The target is the PpiC domain of the foldase PrsA from Streptococcus agalactiae serotype V: TPETSVQVIKLDAEDKAKSVLKDVKADGADFAKIAKEKTTATDKKVEYKFDSAGTTLPKEVMSAAFKLDKNGVSDVVSTVDSTTYKTSYYIIKVTD

The starting binder is an antibody Fv with two chains, VH and VL: VH: EVQLQQSGPELVKPGASVKMSCKASGYGASVNAMNWVKQSHGKSLEWIGRIISNHDVIFYNQKFKGKATLTVDKSSRTAHMELRSLTSADSALYFCVRYGRDSINYFAYWGQGTTVTVSS VL: DILLTQSPAILSVSPGERVSFSCRASQSIGNTLHWYQQRTNGSPRLVIKYASTLESGIPSRFSGSGSGTDFTLSINSVESEDIADYYCQQDLKGPVTFGGGTKLEIK

Backbone model:
């Protein structure tokens, strides 16, 4: 099963996610640097590899990644977490 | 500034239902993640639930499942809570509350509260 | 559910005294604990967020400390306008929970 490599930014607020999206889509933006600086992921993890067998990333994030070409950057993807009862926001770049 | 305006006090009989409203106004106001809180005897606070309307998800505190129903009218920026099968234990002050615009971890905006009094 | 236990139920002090409010969580919540003030006939108002960060517009005599399971709200020199009920709250995991409250009064 083919494996996809991505960079992911996790954010806890919609307005913050929209601001970061603007930053990463700007000419000359360094997605990985912005992701490491801005991500709210507890482990600060930015790089992920996954296949159709899955990963710890939400299925909405994986689905969005599969729709992108290499070097494509997603719009903001949101998910609802059944443990925290909160919305999380993600921006994804495919790097494979 | 976001403001939450709740509907007026309700005096109702046991067994009846009541539906109260919470209208969001001000710059950046929305009802996408509205929370409701019960305050009994002027003291203890209990979270009732959260409606995340842009994902069509509602989380209820288990204690209030079957008692409370949360809905949202996005066009009027109004959230509603219905309480059914009322008893004297439901007499309380009910707040709508929401997070700040740039955080989802604390309640920045509180309505003024709707008093429900259940009497025989 | 994460239980928040506040103590004592009532604090009686003279103006100008330092007071401390205690909140203990039943499991670790990191710094994800918030404090609210509720005056008579008012709605709760955020005072401290994330255990120790003072909310804009709140007097500097208020401070917060703690992490994990043990948290403290302090007022350095109590004023009459500080008479209120104080609540701690967590929203790290659902359901959202509040402490039972501590009433501050002037003796």
């Amino acid at each position: 099963t083919p494996e996809t490599s991505v960079q992911v930014i996790k954010l806890d607020a919609e307005d913050k996610a929209k601001s970061v999206l603007k930053d990463v889509k700007a000419d000359g933006a360094d997605f990985a640097k912005i992701a490491k600086e801005k991500t709210t992921a507890t482990d600060k993890k930015v790089e992920y590899k996954f296949d159709s067998a899955g990963t710890t990333l939400p299925k909405e994030v994986m689905s969005a990644a599969f729709k992108l070409d290499k070097n494509g950057v997603s719009d903001v993807v949101s998910t609802v977490d059944s443990t925290t009862y909160k919305t999380s926001y993600y921006i994804i770049k495919v790097t494979d | 500034e976001v403001q939450l305006q709740q509907s007026g006090p309700e005096l109702v009989k046991p067994g009846a239902s009541v539906k109260m409203s919470c209208k969001a106004s001000g710059y950046g106001a929305s009802v996408n993640a509205m929370n409701w809180v019960k305050q009994s005897h002027g003291k203890s606070l209990e979270w009732i639930g959260r409606i995340i309307s842009n994902h069509d998800v509602i989380f209820y505190n288990q204690k209030f499942k079957g008692k409370a129903t949360l809905t949202v009218d996005k066009s009027s920026r109004t959230a509603h809570m219905e309480l059914r099968s009322l008893t004297s234990a439901d007499s309380a002050l009910y707040f709508c509350v929401r997070y700040g615009r740039d955080s989802i971890n604390y309640f920045a905006y509180w309505g003024q509260g709707t008093t429900v009094t259940v009497s025989s | 559910d994460i239980l928040l236990t506040q103590s004592p139920a009532i604090l009686s002090v003279s103006p100008g005294e330092r007071v401390s409010f205690s909140c203990r969580a039943s499991q670790s919540i990191g710094n994800t604990l918030h404090w609210y003030q509720q005056r008579t006939n008012g709605s709760p108002r955020l005072v401290i967020k994330y255990a120790s960060t003072l909310e804009s517009g709140i007097p500097s005599r208020f401070s917060g400390s703690g992490s994990g399971t043990d948290f403290t709200l302090s007022i350095n020199s109590v004023e009459s306008e500080d008479i209120a009920d104080y609540y701690c709250q967590q929203d790290l995991k659902g359901p959202v929970t509040f402490g039972g409250g501590t009433k501050l009064e002037i003796k």

The site has two parts. Target residues D12 to K16 run from a loop into a helix, while S78 to Y89 form two strands joined by the S82–T84 loop. Antibody residues are marked VH or VL and numbered sequentially along each chain. All structures and binding effects here are computed, and none is measured. Each trial modifies the baseline, the best design so far.

The first trial makes VL K93P in CDR-L3. The starting Fv has no reliable pose, so the lysine's contacts are unknown. The variant is predicted to bind worse and is dropped. Its placement is also uncertain, leaving no contacts to explain the result.

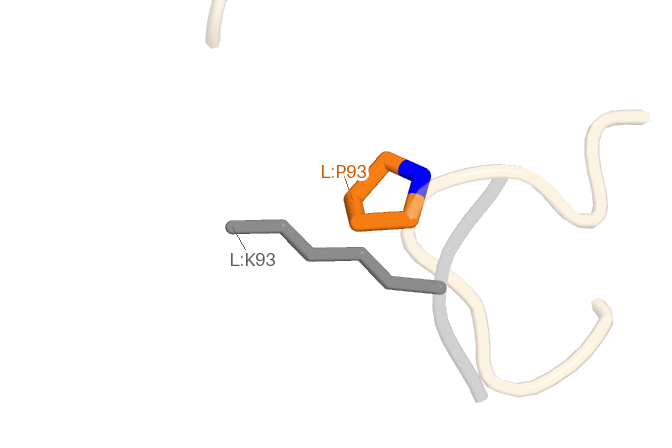
VL K93P, with the old binder overlaid on the new pose and no target residue in range; close-ups show old side chains gray, new ones orange and target residues blue. The close-ups each come from a single predicted structure, whose polar contacts are dashed; only those that persist from model to model count as bonds in the text.

Trial 2 makes VL D91T in the same loop, again with no known contacts. Predicted binding is worse, so the aspartate stays. The change removes a negative charge, but without a dependable pose its role is unclear.

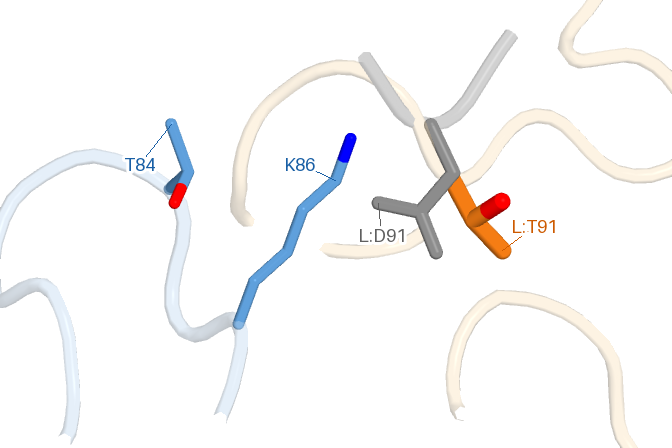
VL D91T with target T84 and K86.

Trial 3 makes VH N54D in CDR-H2, where the asparagine's partners are likewise unknown. This design is predicted to bind better and becomes the baseline. A credible pose now emerges, with VH D54 near target E14. Like charges repel, so that proximity does not explain the gain.

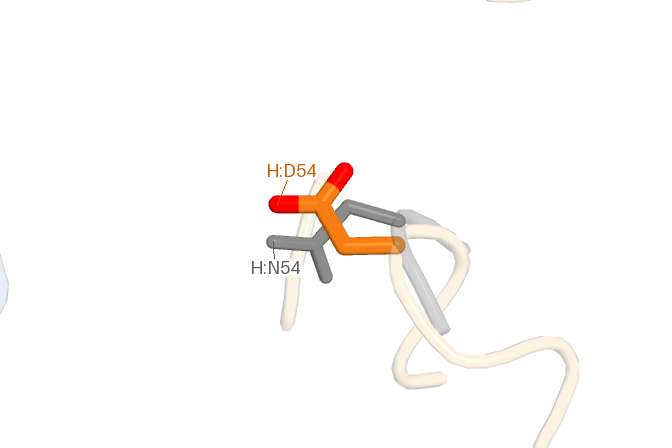
VH N54D, with no target residue near enough to draw.

Trial 4 combines VH I52L/H55N/V57I in CDR-H2. VH I52 rests against target V80, VH V57 grazes it, and VH H55 hydrogen-bonds to S78 while lying along S78–V80. The variant is predicted to bind far worse and is discarded. The pose becomes unreliable, perhaps because the fit against this strand depends on side-chain shape, though no single change can be blamed.

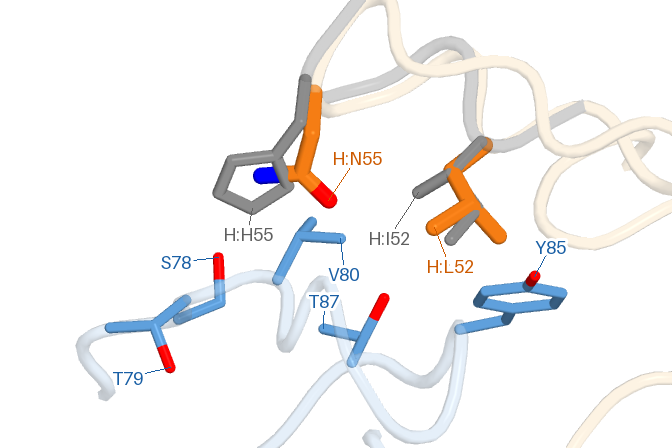
VH H55N and I52L overlaid on the earlier pose, with target S78, T79 and V80.

Trial 5 pairs VH I52Y with VL G94N. The isoleucine contacts target V80, and the glycine brushes T83–Y85. Predicted binding is far worse, and neither change is kept. The Fv again lacks a clear placement. A ring may crowd V80, or the target loop may leave room only for glycine.

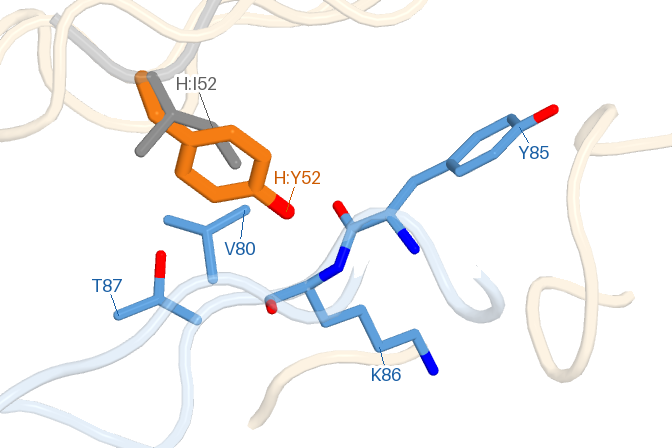
VH I52Y overlaid on the earlier pose, with target V80, Y85, K86 and T87.

Trial 6 makes VH A33H and VL T32N, one in each chain's CDR1. Neither old residue has a consistent target contact. Together they are predicted to bind better, and both join the baseline. VH H33 hydrogen-bonds to target T87, and VL N32 just reaches K86. Longer polar side chains may bridge gaps, but their contributions cannot be separated.

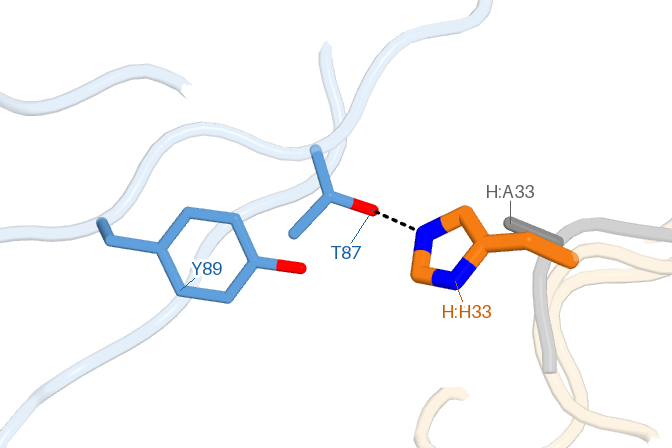
VH A33H with target T87 and Y89.

Trial 7 makes VH G28K, at a CDR-H1 position with no lasting target contact. The prediction is essentially unchanged, and the glycine stays. The lysine finds no regular partner either, which probably explains the indifference.

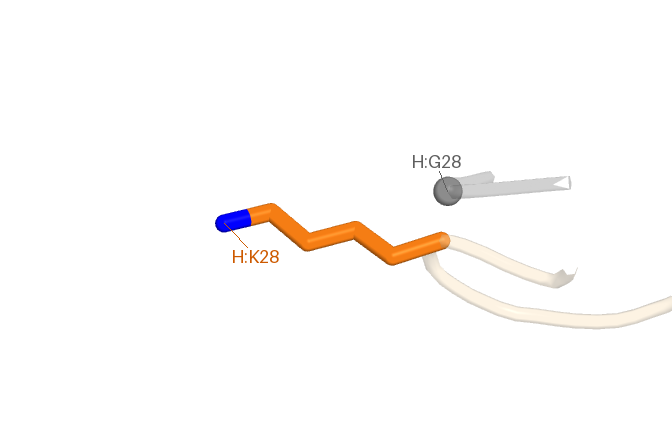
VH G28K, with no target residue within drawing range.

Trial 8 combines VH R50E with VL D91I/L92Y. VH R50 hydrogen-bonds to the backbone of target Y85, VL D91 lies against K86 and bonds to it through its backbone, and VL L92 skims T84 and K86. The set is predicted to bind far worse and is rejected. No trustworthy pose remains. Losing the arginine's hydrogen-bond donors or the acid beside K86 could each contribute.

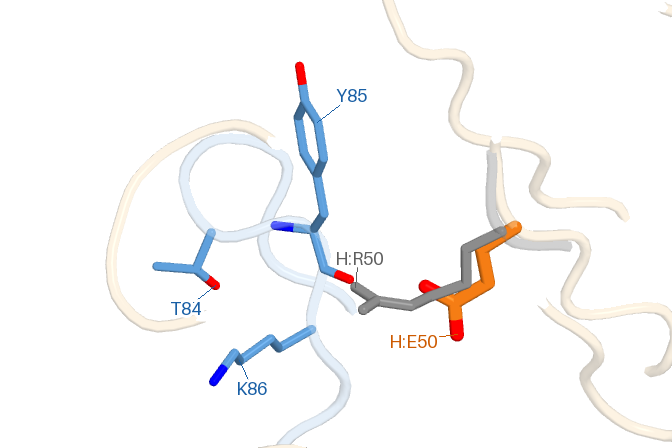
VH R50E overlaid on the earlier pose, with target T84, Y85 and K86.

Trial 9 pairs VH I52W with VL G94N, replacing the contact with target V80 and the light touch on T83–Y85. The model predicts far worse binding, so the baseline stands. The pose is lost, as in trial 5. Both trials contain VL G94N, so neither proves that a ring at VH 52 is the cause.

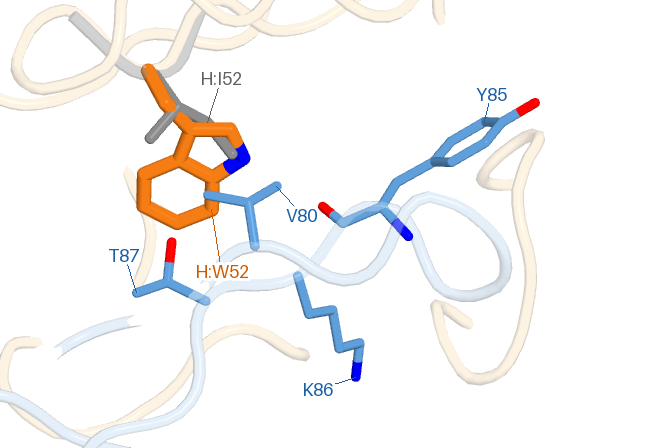
VH I52W overlaid on the earlier pose, with target V80, Y85, K86 and T87.

Trial 10 makes VH I104Y in CDR-H3, where the isoleucine leans on target K86. This variant is predicted to bind far better and is carried forward. The tyrosine packs against D12, A13 and Y89 and hydrogen-bonds to the E14 backbone, while its own backbone bonds to D12 and K86. Elsewhere, VH N105 bonds to D12, VL D91 forms a salt bridge with K86, and VL K93 settles against T84. A large ring with a polar tip seems suited to linking both parts of the site.

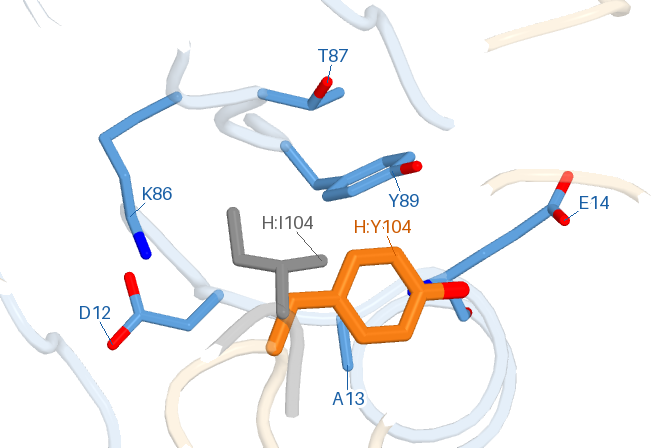
VH I104Y with target D12, A13, E14, K86 and Y89.

Trial 11 makes VL K93L, replacing the lysine that lies against target T84. Binding is predicted to be worse, and the lysine remains. Leucine only grazes T83 and T84, and the backbone bond from VL G94 shifts from T84 to T83, although VH I52 gains contact with K86. The long, flexible lysine may fit this polar loop more easily.

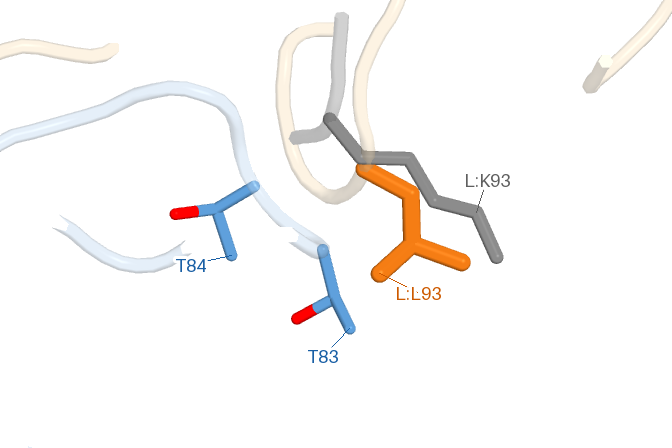
VL K93L with target T83 and T84.

Trial 12 makes VH V57I alone, at the valine that grazes target V80. Predicted binding stays about the same, and the change is not adopted. The extra carbon packs more fully against V80, apparently adding too little to matter.

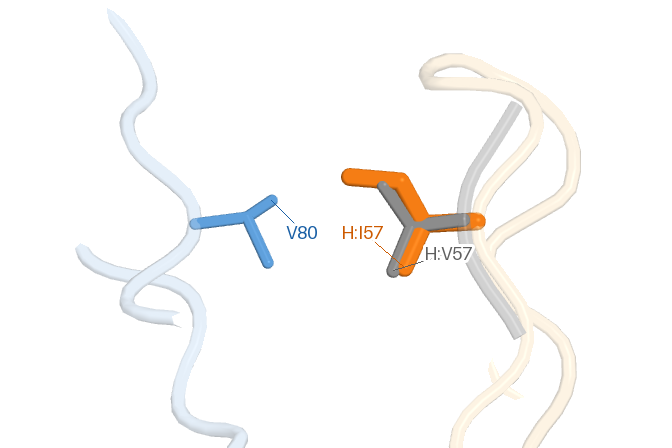
VH V57I with target V80.

Trial 13 makes VH V57I/R101E, altering that same valine and a CDR-H3 arginine that forms a salt bridge with target D15. The pair is predicted to bind about as well as the baseline, which stays. VH I57 packs on V80, VH E101 only brushes A13, D15 and K16, and VH Y104 and N105 lose contacts with D12. The arginine's salt bridge appears dispensable.

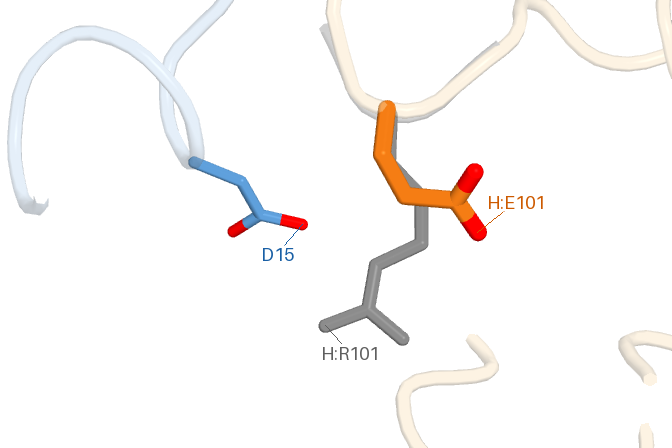
VH R101E with target D15.

Trial 14 makes VL D91Y. The aspartate holds target K86 through a salt bridge, packing and a backbone hydrogen bond. With tyrosine, the Fv is predicted to bind far worse, so the change is dropped. The pose is no longer dependable. Threonine, isoleucine and tyrosine at this position all lack the negative charge, suggesting that K86 needs an acidic partner.

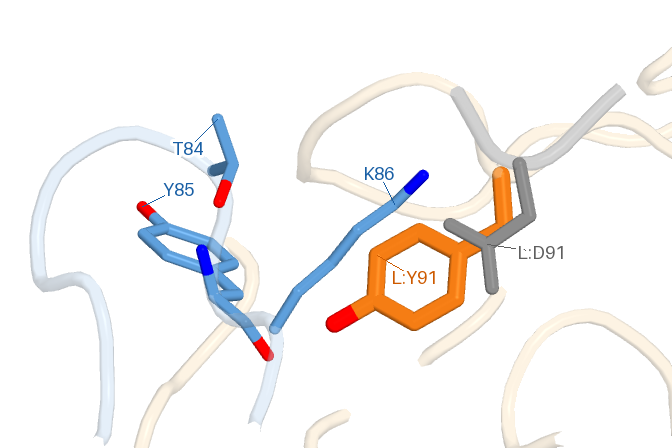
VL D91Y overlaid on the earlier pose, with target T84, Y85 and K86.

Trial 15 pairs VH N105H with VL K93D. The asparagine hydrogen-bonds to target D12 and K86, and the lysine contacts T84. Far worse binding is predicted, and both are set aside. Each new residue makes only glancing contact. VH W47 loses Y85, VH F59 loses V80 and S82, and VH R50 approaches the similarly charged K86. The interface seems to shift, and new packing by VH H55 and V57 evidently does not compensate.

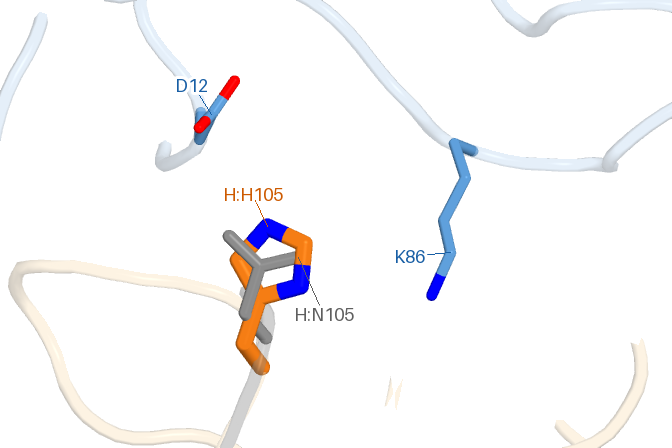
VH N105H with target D12 and K86.

Trial 16 makes VH V57I/Y99G/R101E. The valine grazes target V80, the CDR-H3 tyrosine barely reaches K86, and the arginine pairs with D15. The combination is predicted to bind far better and becomes the baseline. VH I57 packs on V80, VH G99 has no stable contact, and VH E101 lies against D15 and forms a backbone-to-backbone bond with K16. VH R98 takes over the D15 salt bridge, VH N32 bonds to E14, and VH H55 bonds to the S78 backbone, while VH H33 releases T87 and VH Y104 stops packing on D12.

Only VH Y99G separates this design from trial 13, so it makes the difference in this combination, though it is untested alone. Removing the ring may let CDR-H3 settle against the helix.

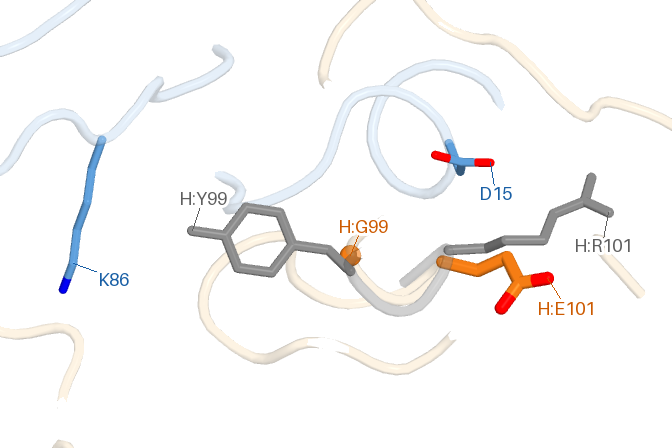
VH R101E and Y99G with target D15 and K86.

Trial 17 makes VH Y104S. The tyrosine now packs against target A13–D15 and Y89 and hydrogen-bonds to D12, E14 and D15. Predicted binding is far worse, so tyrosine is retained. Serine has no steady contact, and the bonds from VH N32 to E14, VH R98 to D15 and VH H55 to the S78 backbone disappear, despite new contacts at T83 and T87. A hydroxyl without the ring's reach and bulk seems insufficient.

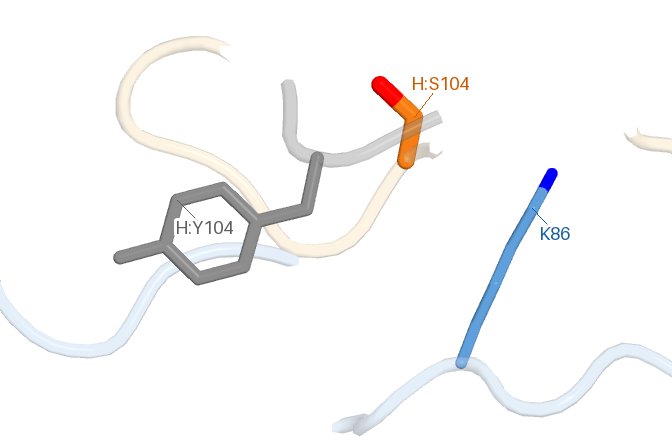
VH Y104S with target K86, the old binder overlaid on the new pose.

The best design comes from trial 16 and carries VH A33H/N54D/V57I/Y99G/R101E/I104Y and VL T32N. It has a confidently modelled interface and is predicted to bind far better than the start: VH: EVQLQQSGPELVKPGASVKMSCKASGYGASVNHMNWVKQSHGKSLEWIGRIISDHDIIFYNQKFKGKATLTVDKSSRTAHMELRSLTSADSALYFCVRGGEDSYNYFAYWGQGTTVTVSS VL: DILLTQSPAILSVSPGERVSFSCRASQSIGNNLHWYQQRTNGSPRLVIKYASTLESGIPSRFSGSGSGTDFTLSINSVESEDIADYYCQQDLKGPVTFGGGTKLEIK

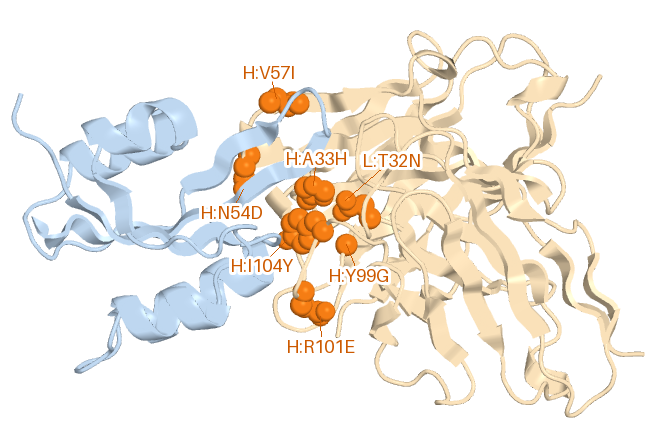
The final complex, with the target pale blue, the binder pale orange and side chains that differ from the start as orange spheres.

The predictions favor a binder that holds both parts of the site. Their clearest preferences are tyrosine at VH 104, spanning target D12–D15 and Y89, and aspartate at VL 91, facing K86. At the helix they favor complementary charges, VH R98 for D15 and VH D102 for K16, with glycine at VH 99 alongside VH E101. Aspartate is preferred to asparagine at VH 54, for unclear reasons.

Along the strands, the favored design surrounds target V80 and Y85 with hydrophobic side chains from VH W47, I52, I57 and F59. Hydrogen bonds run from VH H55 to S78, from VH R50 to the Y85 backbone, and from the VL G94 backbone to T83.

The predictions argue against shrinking VH Y104, removing the acid at VL 91, or replacing VL K93 with proline or leucine. Changes to VH R50, I52, H55 and N105 and to VL L92 and G94 also call for caution, although they fare badly only in combinations and are never tested singly.